# A helical minibinder on an ABM domain-containing protein

The starting design was a 64-residue minibinder of three helices, which laid its first helix against an ABM domain-containing protein from Rivularia sp. PCC 7116.

Target sequence: MDAKTTFQSKEFKQKEVIMSGQQTQQTLQQRLHSTLDNPNQPFALLTTVRVKDKAAGDRLEAAMQTVVEKSRQEAGNITYHVNRDANDPTIFYFYDRWNSIDAVDFHEQTEYFKAGLVVLKEVIAEPPTTTILQIAY

Starting design: DDDDDDDDKRRALLAFAIWYYQNYGNRSDDDDAEELADLIKEADGDPDSADWVRRLEKLLKKIL

This is the structural model for those sequences.
């Protein structure tokens, strides 16, 4: 019996979190594996973040400079961009490209990624959303 | 006012906790992930309580 496979699937399906509209309990890693045919294909992520106000956005922007700089040094990162909506200073668009699913797995375990999460916790107004993108060209 | 700020802080904290649990819960040890899931469930059942807010803030400080 494959206890490891059973544990991973069972653990996240059994931890039901009831929220308005909440359906599946897939981690980003699980979503990547279910979405991308080849785990070694390049892909992009588009993450939308809304913060409380302009000051919270200024704080997030300042914190993300280090995260961007260090992320771009990762062997698996193709590019990493943090952008603010030109019309609404409370909206950010994170656009980052990766060589493989494992590249994102590595990125998510770095200390600067975790430091970014600490700031994010303090400034967001609602849950971020992430869209997995195929690179067309 | 202050009441709006407190409601916004509770909402934001819960939004972050749910998002983090959904996307990165597999990166916490089992006890922390279970406690996080339990606190989210308590917040859903008693959203006006200050108890889950304090405990959730403490847990997130630990795991982040």

All structures and binding changes described here were computed, not measured.

Along the binder's first helix, Phe16, Trp19 and Tyr20 covered a largely nonpolar patch formed by target Leu117, Leu120, Lys121, Ile124 and Pro128, while binder Ala15 met the target loop at Glu126 and Pro127. Farther along, binder Tyr24 rested on target Glu108 and Phe113, and binder Arg27 formed salt bridges with target Asp105 and Glu108. Leu60 and Leu64, near the binder's C terminus, also reached the nonpolar patch.

## The face of the first helix

The first variant combined Ala15Glu and Phe16Tyr. It was predicted to bind more weakly than the starting design, which remained the running best. The new glutamate kept alanine's contact with target Pro127 but lost Glu126. The tyrosine hydrogen-bonded to the backbone of target Leu117 and still touched Lys121, but gave up Leu120 and Ile124 as the pose shifted. Repulsion between like charges and a hydroxyl in nonpolar surroundings were both plausible costs, which the paired swaps could not separate.

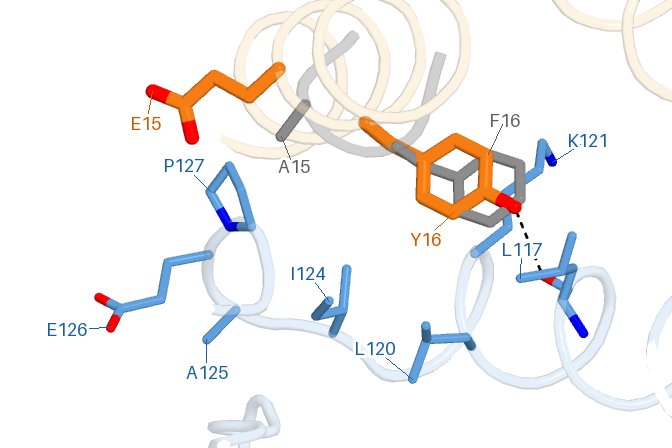
Ala15Glu and Phe16Tyr, with old side chains in gray, new ones in orange, and target residues including Leu117, Lys121, Glu126 and Pro127 in blue. Throughout, dashed lines are the polar contacts of just the one model drawn; some don't hold up in repeat predictions, and the text doesn't count them.

Phe16Ala rendered the modelled binder far less sticky toward the target. The phenyl ring had lain against target Leu120, Lys121 and Ile124, and with only a methyl group in its place the binder could not be positioned reliably. This suggested that the ring helped anchor the whole helix.

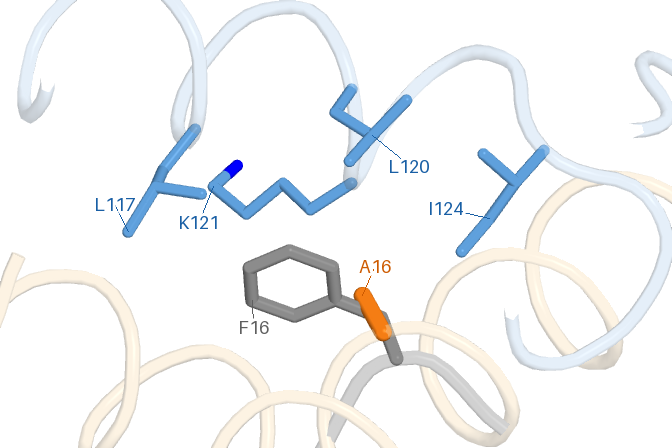
Phe16Ala beside target Leu117, Leu120, Lys121 and Ile124.

With Tyr24Arg and Gly25Thr together, there was reason to expect weaker binding. Arginine only grazed target Thr27, where tyrosine had covered Glu108 and Phe113. Threonine reached target Glu108, whereas glycine had merely brushed Phe12, but the binder moved and its Tyr20 and Leu64 lost target Leu117 and Val118, respectively. The missing ring may have mattered, although neither swap was tested alone.

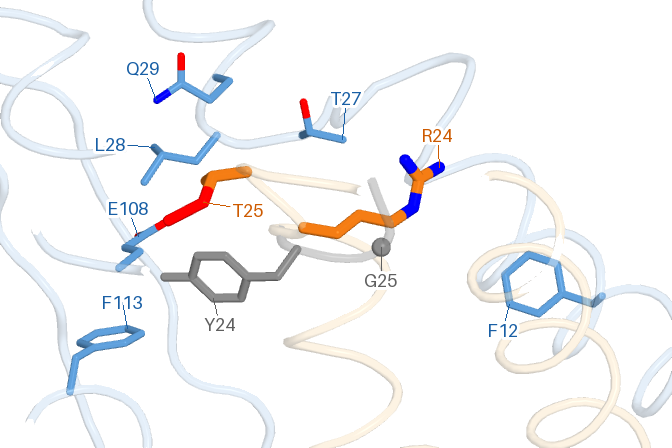
Tyr24Arg and Gly25Thr with target Phe12, Thr27, Glu108 and Phe113.

Trp19Lys and Gln22Glu were evaluated as a pair, and predicted binding fell far below that of the running best. Tryptophan had spanned target Leu117, Leu120 and Pro128. Binder Gln22 had touched the target's own Gln22 and shared a backbone hydrogen bond with target Thr27. No dependable pose emerged for the variant. Placing a charge against leucines was a likely penalty, though the glutamate may have contributed.

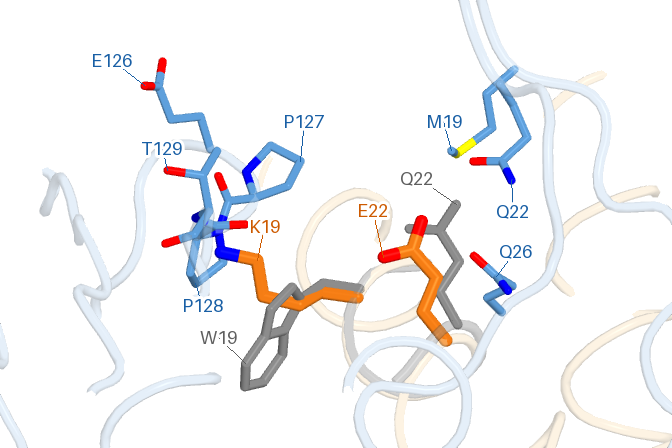
Trp19Lys and Gln22Glu, laid onto the earlier design's pose, near target Met19, Gln22, Pro127 and Pro128.

## The acidic patch and neighbouring contacts

In the model, Arg27Tyr made the binder stickier, and this variant became the running best. Arginine's salt bridges to target Asp105 and Glu108 gave way to hydrogen bonds with the same residues, and packing extended from target Glu108 to Gln109. Elsewhere, binder Trp19 gained a hydrogen bond to the backbone of target Pro128, while binder Leu64 left target Lys121. Tyrosine apparently suited the acidic patch by offering a hydrogen-bond donor on a broad, rigid ring, even without a complementary charge.

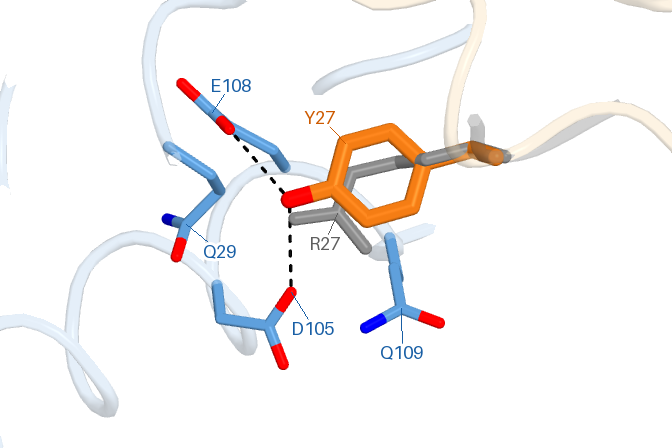
Arg27Tyr with target Gln29, Asp105, Glu108 and Gln109.

Asp44Arg, in the binder's second helix, was expected to weaken binding. Aspartate had made no lasting contact, and arginine scarcely reached target Ile18. Binder Ala15 gained target Ile124, but the hydrogen bonds from binder Trp19 to target Pro128 and from binder Tyr27 to target Asp105 disappeared, as did the contact of binder Asn26 with target Thr27. The cost seemed indirect.

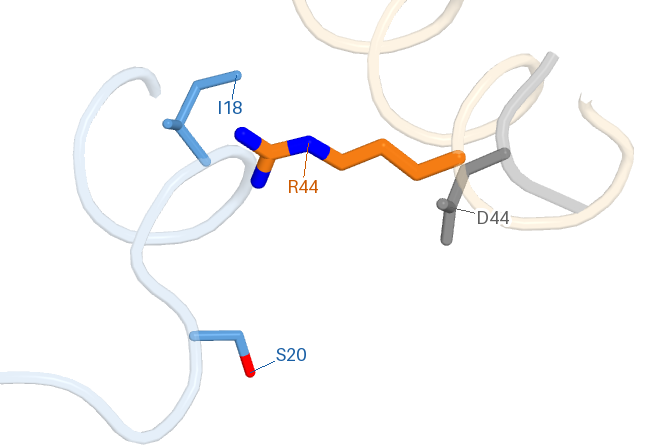
Asp44Arg near target Ile18 and Ser20.

The next variant carried Gln22Met and was computed to bind more weakly than the running best. In that design, binder Gln22 made a backbone hydrogen bond to target Gln14. Methionine instead lay against target Ile18 and Gln25, and the pose shifted. New contacts formed, including some from the second helix, but the same bonds to target Pro128 and Asp105 and the packing on Thr27 were lost. Added contact in one region evidently did not repay disturbance in another.

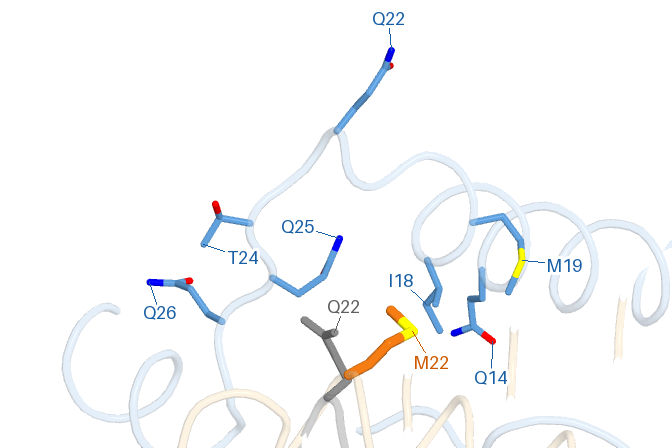
Gln22Met among target Gln14, Ile18, Met19 and Gln25.

Tyr24Leu left the binder far less sticky in the prediction. Leucine kept target Phe113 and reached Leu117, but abandoned Glu108. In the altered pose, binder Asp8 found a salt bridge with target Lys52. However, binder Trp19 lost its hydrogen bond, and binder Tyr27 lost its bond to target Asp105 and its packing on Glu108. Hydrophobicity alone appeared insufficient at position 24, where a flat ring probably seated the helix better than a branched chain.

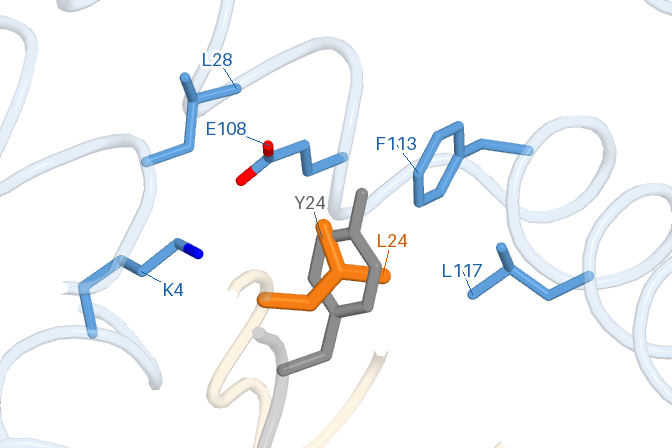
Tyr24Leu with target Leu28, Glu108, Phe113 and Leu117.

For Tyr21Phe combined with Gln22Ser, the expectation was weaker binding. Binder Tyr21 had contacted target Gln14 and Val17 and hydrogen-bonded to the backbone of Lys15. Phenylalanine, lacking the hydroxyl, only skimmed target Gln25. Serine exchanged the backbone bond to target Gln14 for glancing contacts, and binder Leu60 slipped off target Lys121 as the pose changed. Either swap could have loosened this region.

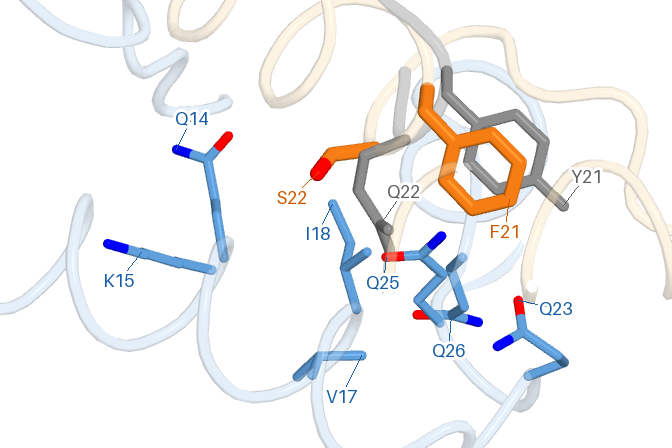
Tyr21Phe and Gln22Ser near target Gln14, Lys15, Val17 and Gln25.

Gln22Trp was evaluated alone, and its modelled binding was weaker than that of the running best. The indole settled against target Thr24 and Gln25 in a shifted pose, without the backbone bond to Gln14. As with methionine, a more hydrophobic side chain found new partners but seemed to upset the arrangement that glutamine supported.

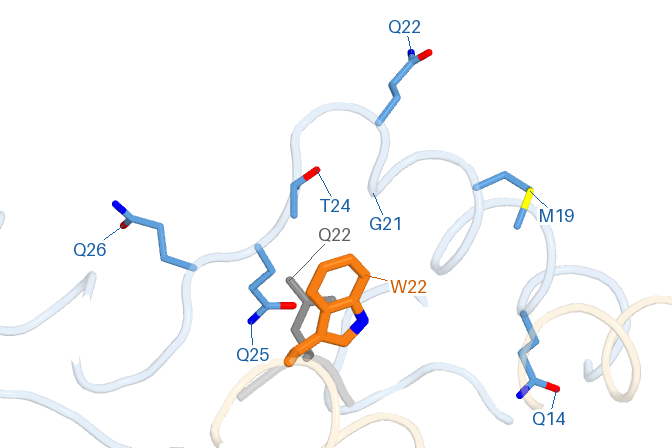
Gln22Trp beside target Gln14, Thr24 and Gln25.

## The Pro127 loop and the aromatic contacts

Ala15Ile rendered the computed binder stickier and joined Arg27Tyr in the running best. Isoleucine retained alanine's contacts with target Glu126 and Pro127 and extended to Ile124, which binder Phe16 released as the pose adjusted. The larger nonpolar side chain probably filled the space beside the loop more fully, without the charge that glutamate had brought.

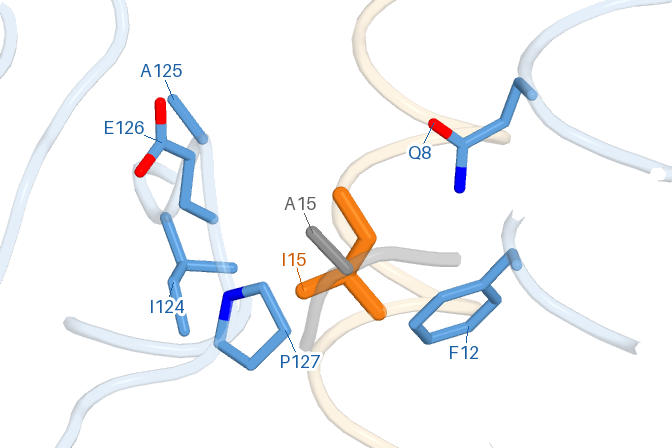
Ala15Ile against target Ile124, Ala125, Glu126 and Pro127.

Phe16Tyr, now made on its own, was expected to weaken binding greatly. Phenylalanine had nestled among target Leu117, Leu120 and Lys121, whereas the variant had no trustworthy placement. Since the only addition was a hydroxyl, the site seemed to lack either the room or a suitable environment for that polar group.

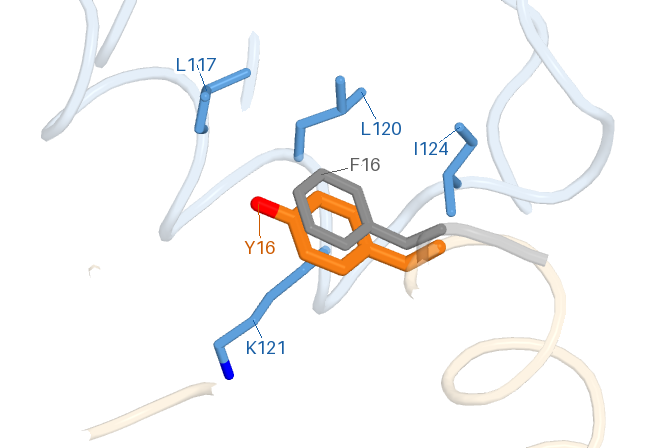
Phe16Tyr with target Leu117, Leu120, Lys121 and Ile124.

Tyr24Phe and Ala33Arg were evaluated together. This binder was predicted to bind more strongly than the running best, and both swaps were carried forward. Phenylalanine rested on target Glu108 and Phe113 just as tyrosine had, suggesting that the hydroxyl was dispensable. Binder position 33, in the second helix, had no stable contact before or after. The pose shifted, but the contacts did not explain the gain or assign it to either swap.

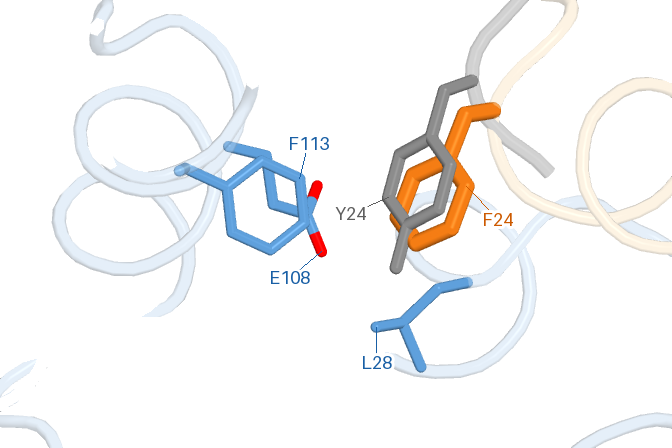
Tyr24Phe beside target Leu28, Glu108 and Phe113.

Together, Tyr27Lys and Lys41Glu made the modelled binder less sticky. Lysine at position 27 restored salt bridges to target Asp105 and Glu108 but lost Gln109, much like the original arginine. In the second helix, binder Lys41 had leaned on target Lys15, while glutamate hardly reached target Ile18. The binder also moved, losing the backbone bond between its Asn23 and target Leu28 and its contact with target Thr27. The result fitted a preference for tyrosine at position 27 without isolating it.

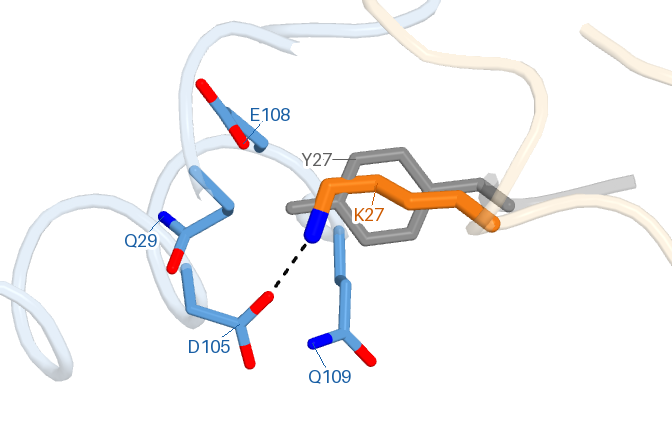
Tyr27Lys with target Gln29, Asp105, Glu108 and Gln109.

With Phe16Tyr and Lys41Arg, there was reason to expect much weaker binding. Binder Phe16 had contacted target Leu117 and Lys121, and binder Lys41 had touched target Lys15, but the variant could not be placed with confidence. The tyrosine was the likelier cause, having produced the same result alone.

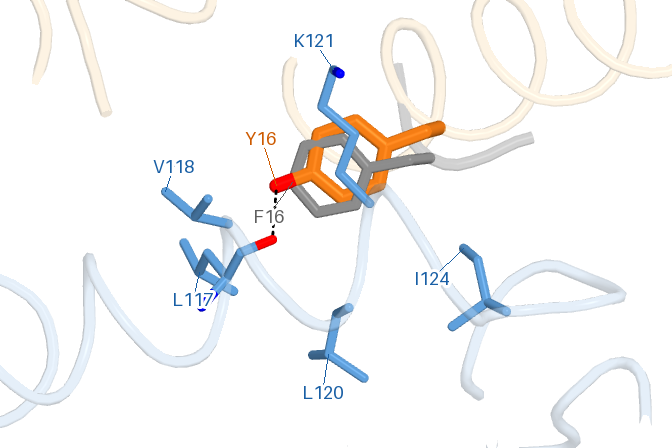
Phe16Tyr among target Leu117, Val118, Leu120, Lys121 and Ile124.

## The periphery and the Leu117 contact

The Lys41Gln variant was predicted to bind about as strongly as the running best, which was left unchanged. Glutamine traded lysine's contact with target Lys15 for Ile18 and Met19. A positive charge therefore seemed unnecessary at this second-helix position.

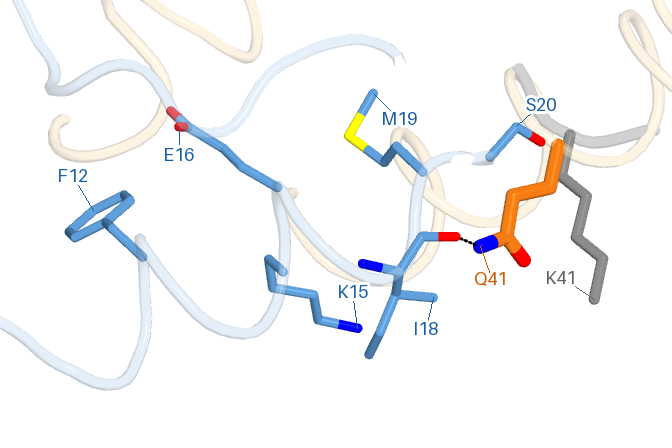
Lys41Gln near target Lys15, Ile18 and Met19.

Asp5Glu left the binder about as sticky as before in the model and was not retained. Neither side chain, in the acidic beginning of the first helix, engaged the target steadily. Although the pose shifted, lengthening a distant residue while keeping its charge appeared to matter little.

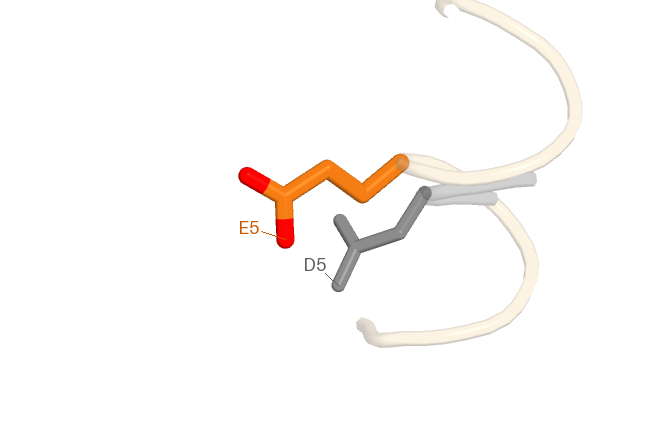
Asp5Glu, with no target residue close enough to be drawn.

Tyr20Phe paired with Ile40Asn was expected to make binding far weaker. Either ring at position 20 lay on target Leu117, and neither residue at position 40 held a steady target contact. Yet the binder shifted, and its Tyr27 lost the hydrogen bonds to target Asp105 and Glu108 along with its packing on Glu108. Asparagine, which is polar and a poor helix former, may have disturbed the binder's second helix, but a role for the missing hydroxyl could not be excluded.

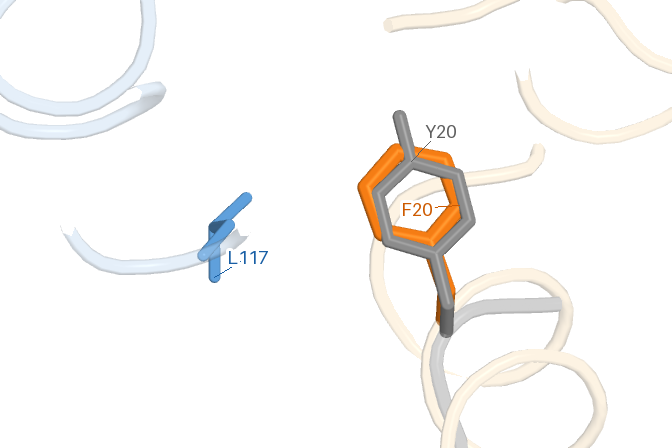
Tyr20Phe beside target Leu117.

Asp44Arg was evaluated again, on the updated running best, and computed binding was far weaker. Neither aspartate nor arginine made a persistent target contact. In the changed pose, binder Trp19 and Trp52 gained target Pro127, while binder Asn26 left target Thr27 and binder Tyr27 lost its hydrogen bonds to the acidic patch. The local contacts did not reveal why the binder moved.

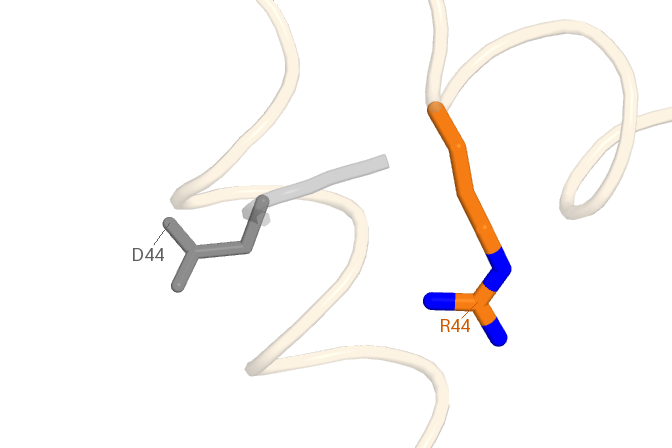
Asp44Arg, with the old binder laid onto the new pose and no target residue near enough to be drawn.

## The interface as a whole

The best design overall carried Ala15Ile, Tyr24Phe, Arg27Tyr and Ala33Arg. It was predicted to bind far more strongly than the starting design, and its interface was modelled with confidence.

Final design: DDDDDDDDKRRALLIFAIWYYQNFGNYSDDDDREELADLIKEADGDPDSADWVRRLEKLLKKIL

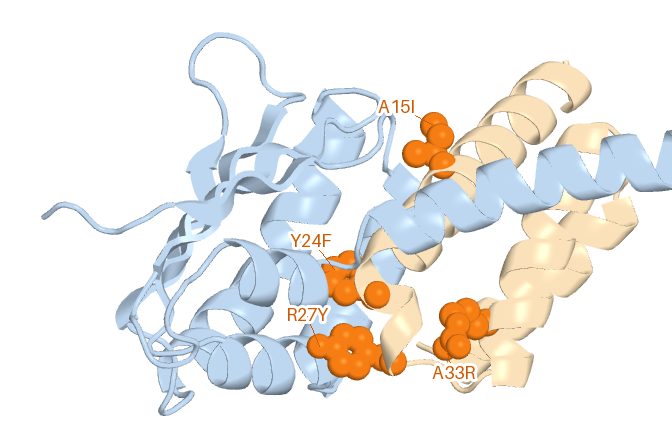
The final complex, with the target in pale blue, the binder in pale orange, and side chains that differ from the start as orange spheres.

The predictions favored a first helix with a broad nonpolar face. Isoleucine suited binder position 15, against the target loop from Ile124 to Pro127, and phenylalanine suited position 16, against target Leu117 and Lys121. Binder Trp19 and Tyr20 continued that face, although each was changed only in a paired swap. Position 24 did best with an aromatic ring over target Glu108 and Phe113, and position 27 with a tyrosine that could both pack and hydrogen-bond at target Asp105, Glu108 and Gln109. Glutamine fared better at position 22 than any replacement tried.

The same predictions argued against shrinking or hydroxylating binder Phe16, removing the ring at position 24, and placing arginine at position 44. They also disfavored the variants that brought charge to positions 15 or 19, or asparagine to position 40, though each included another swap. Mild changes at positions 5 and 41 were tolerated. New peripheral contacts did not improve predicted binding when they came at the expense of binder Tyr27's hold on the acidic patch.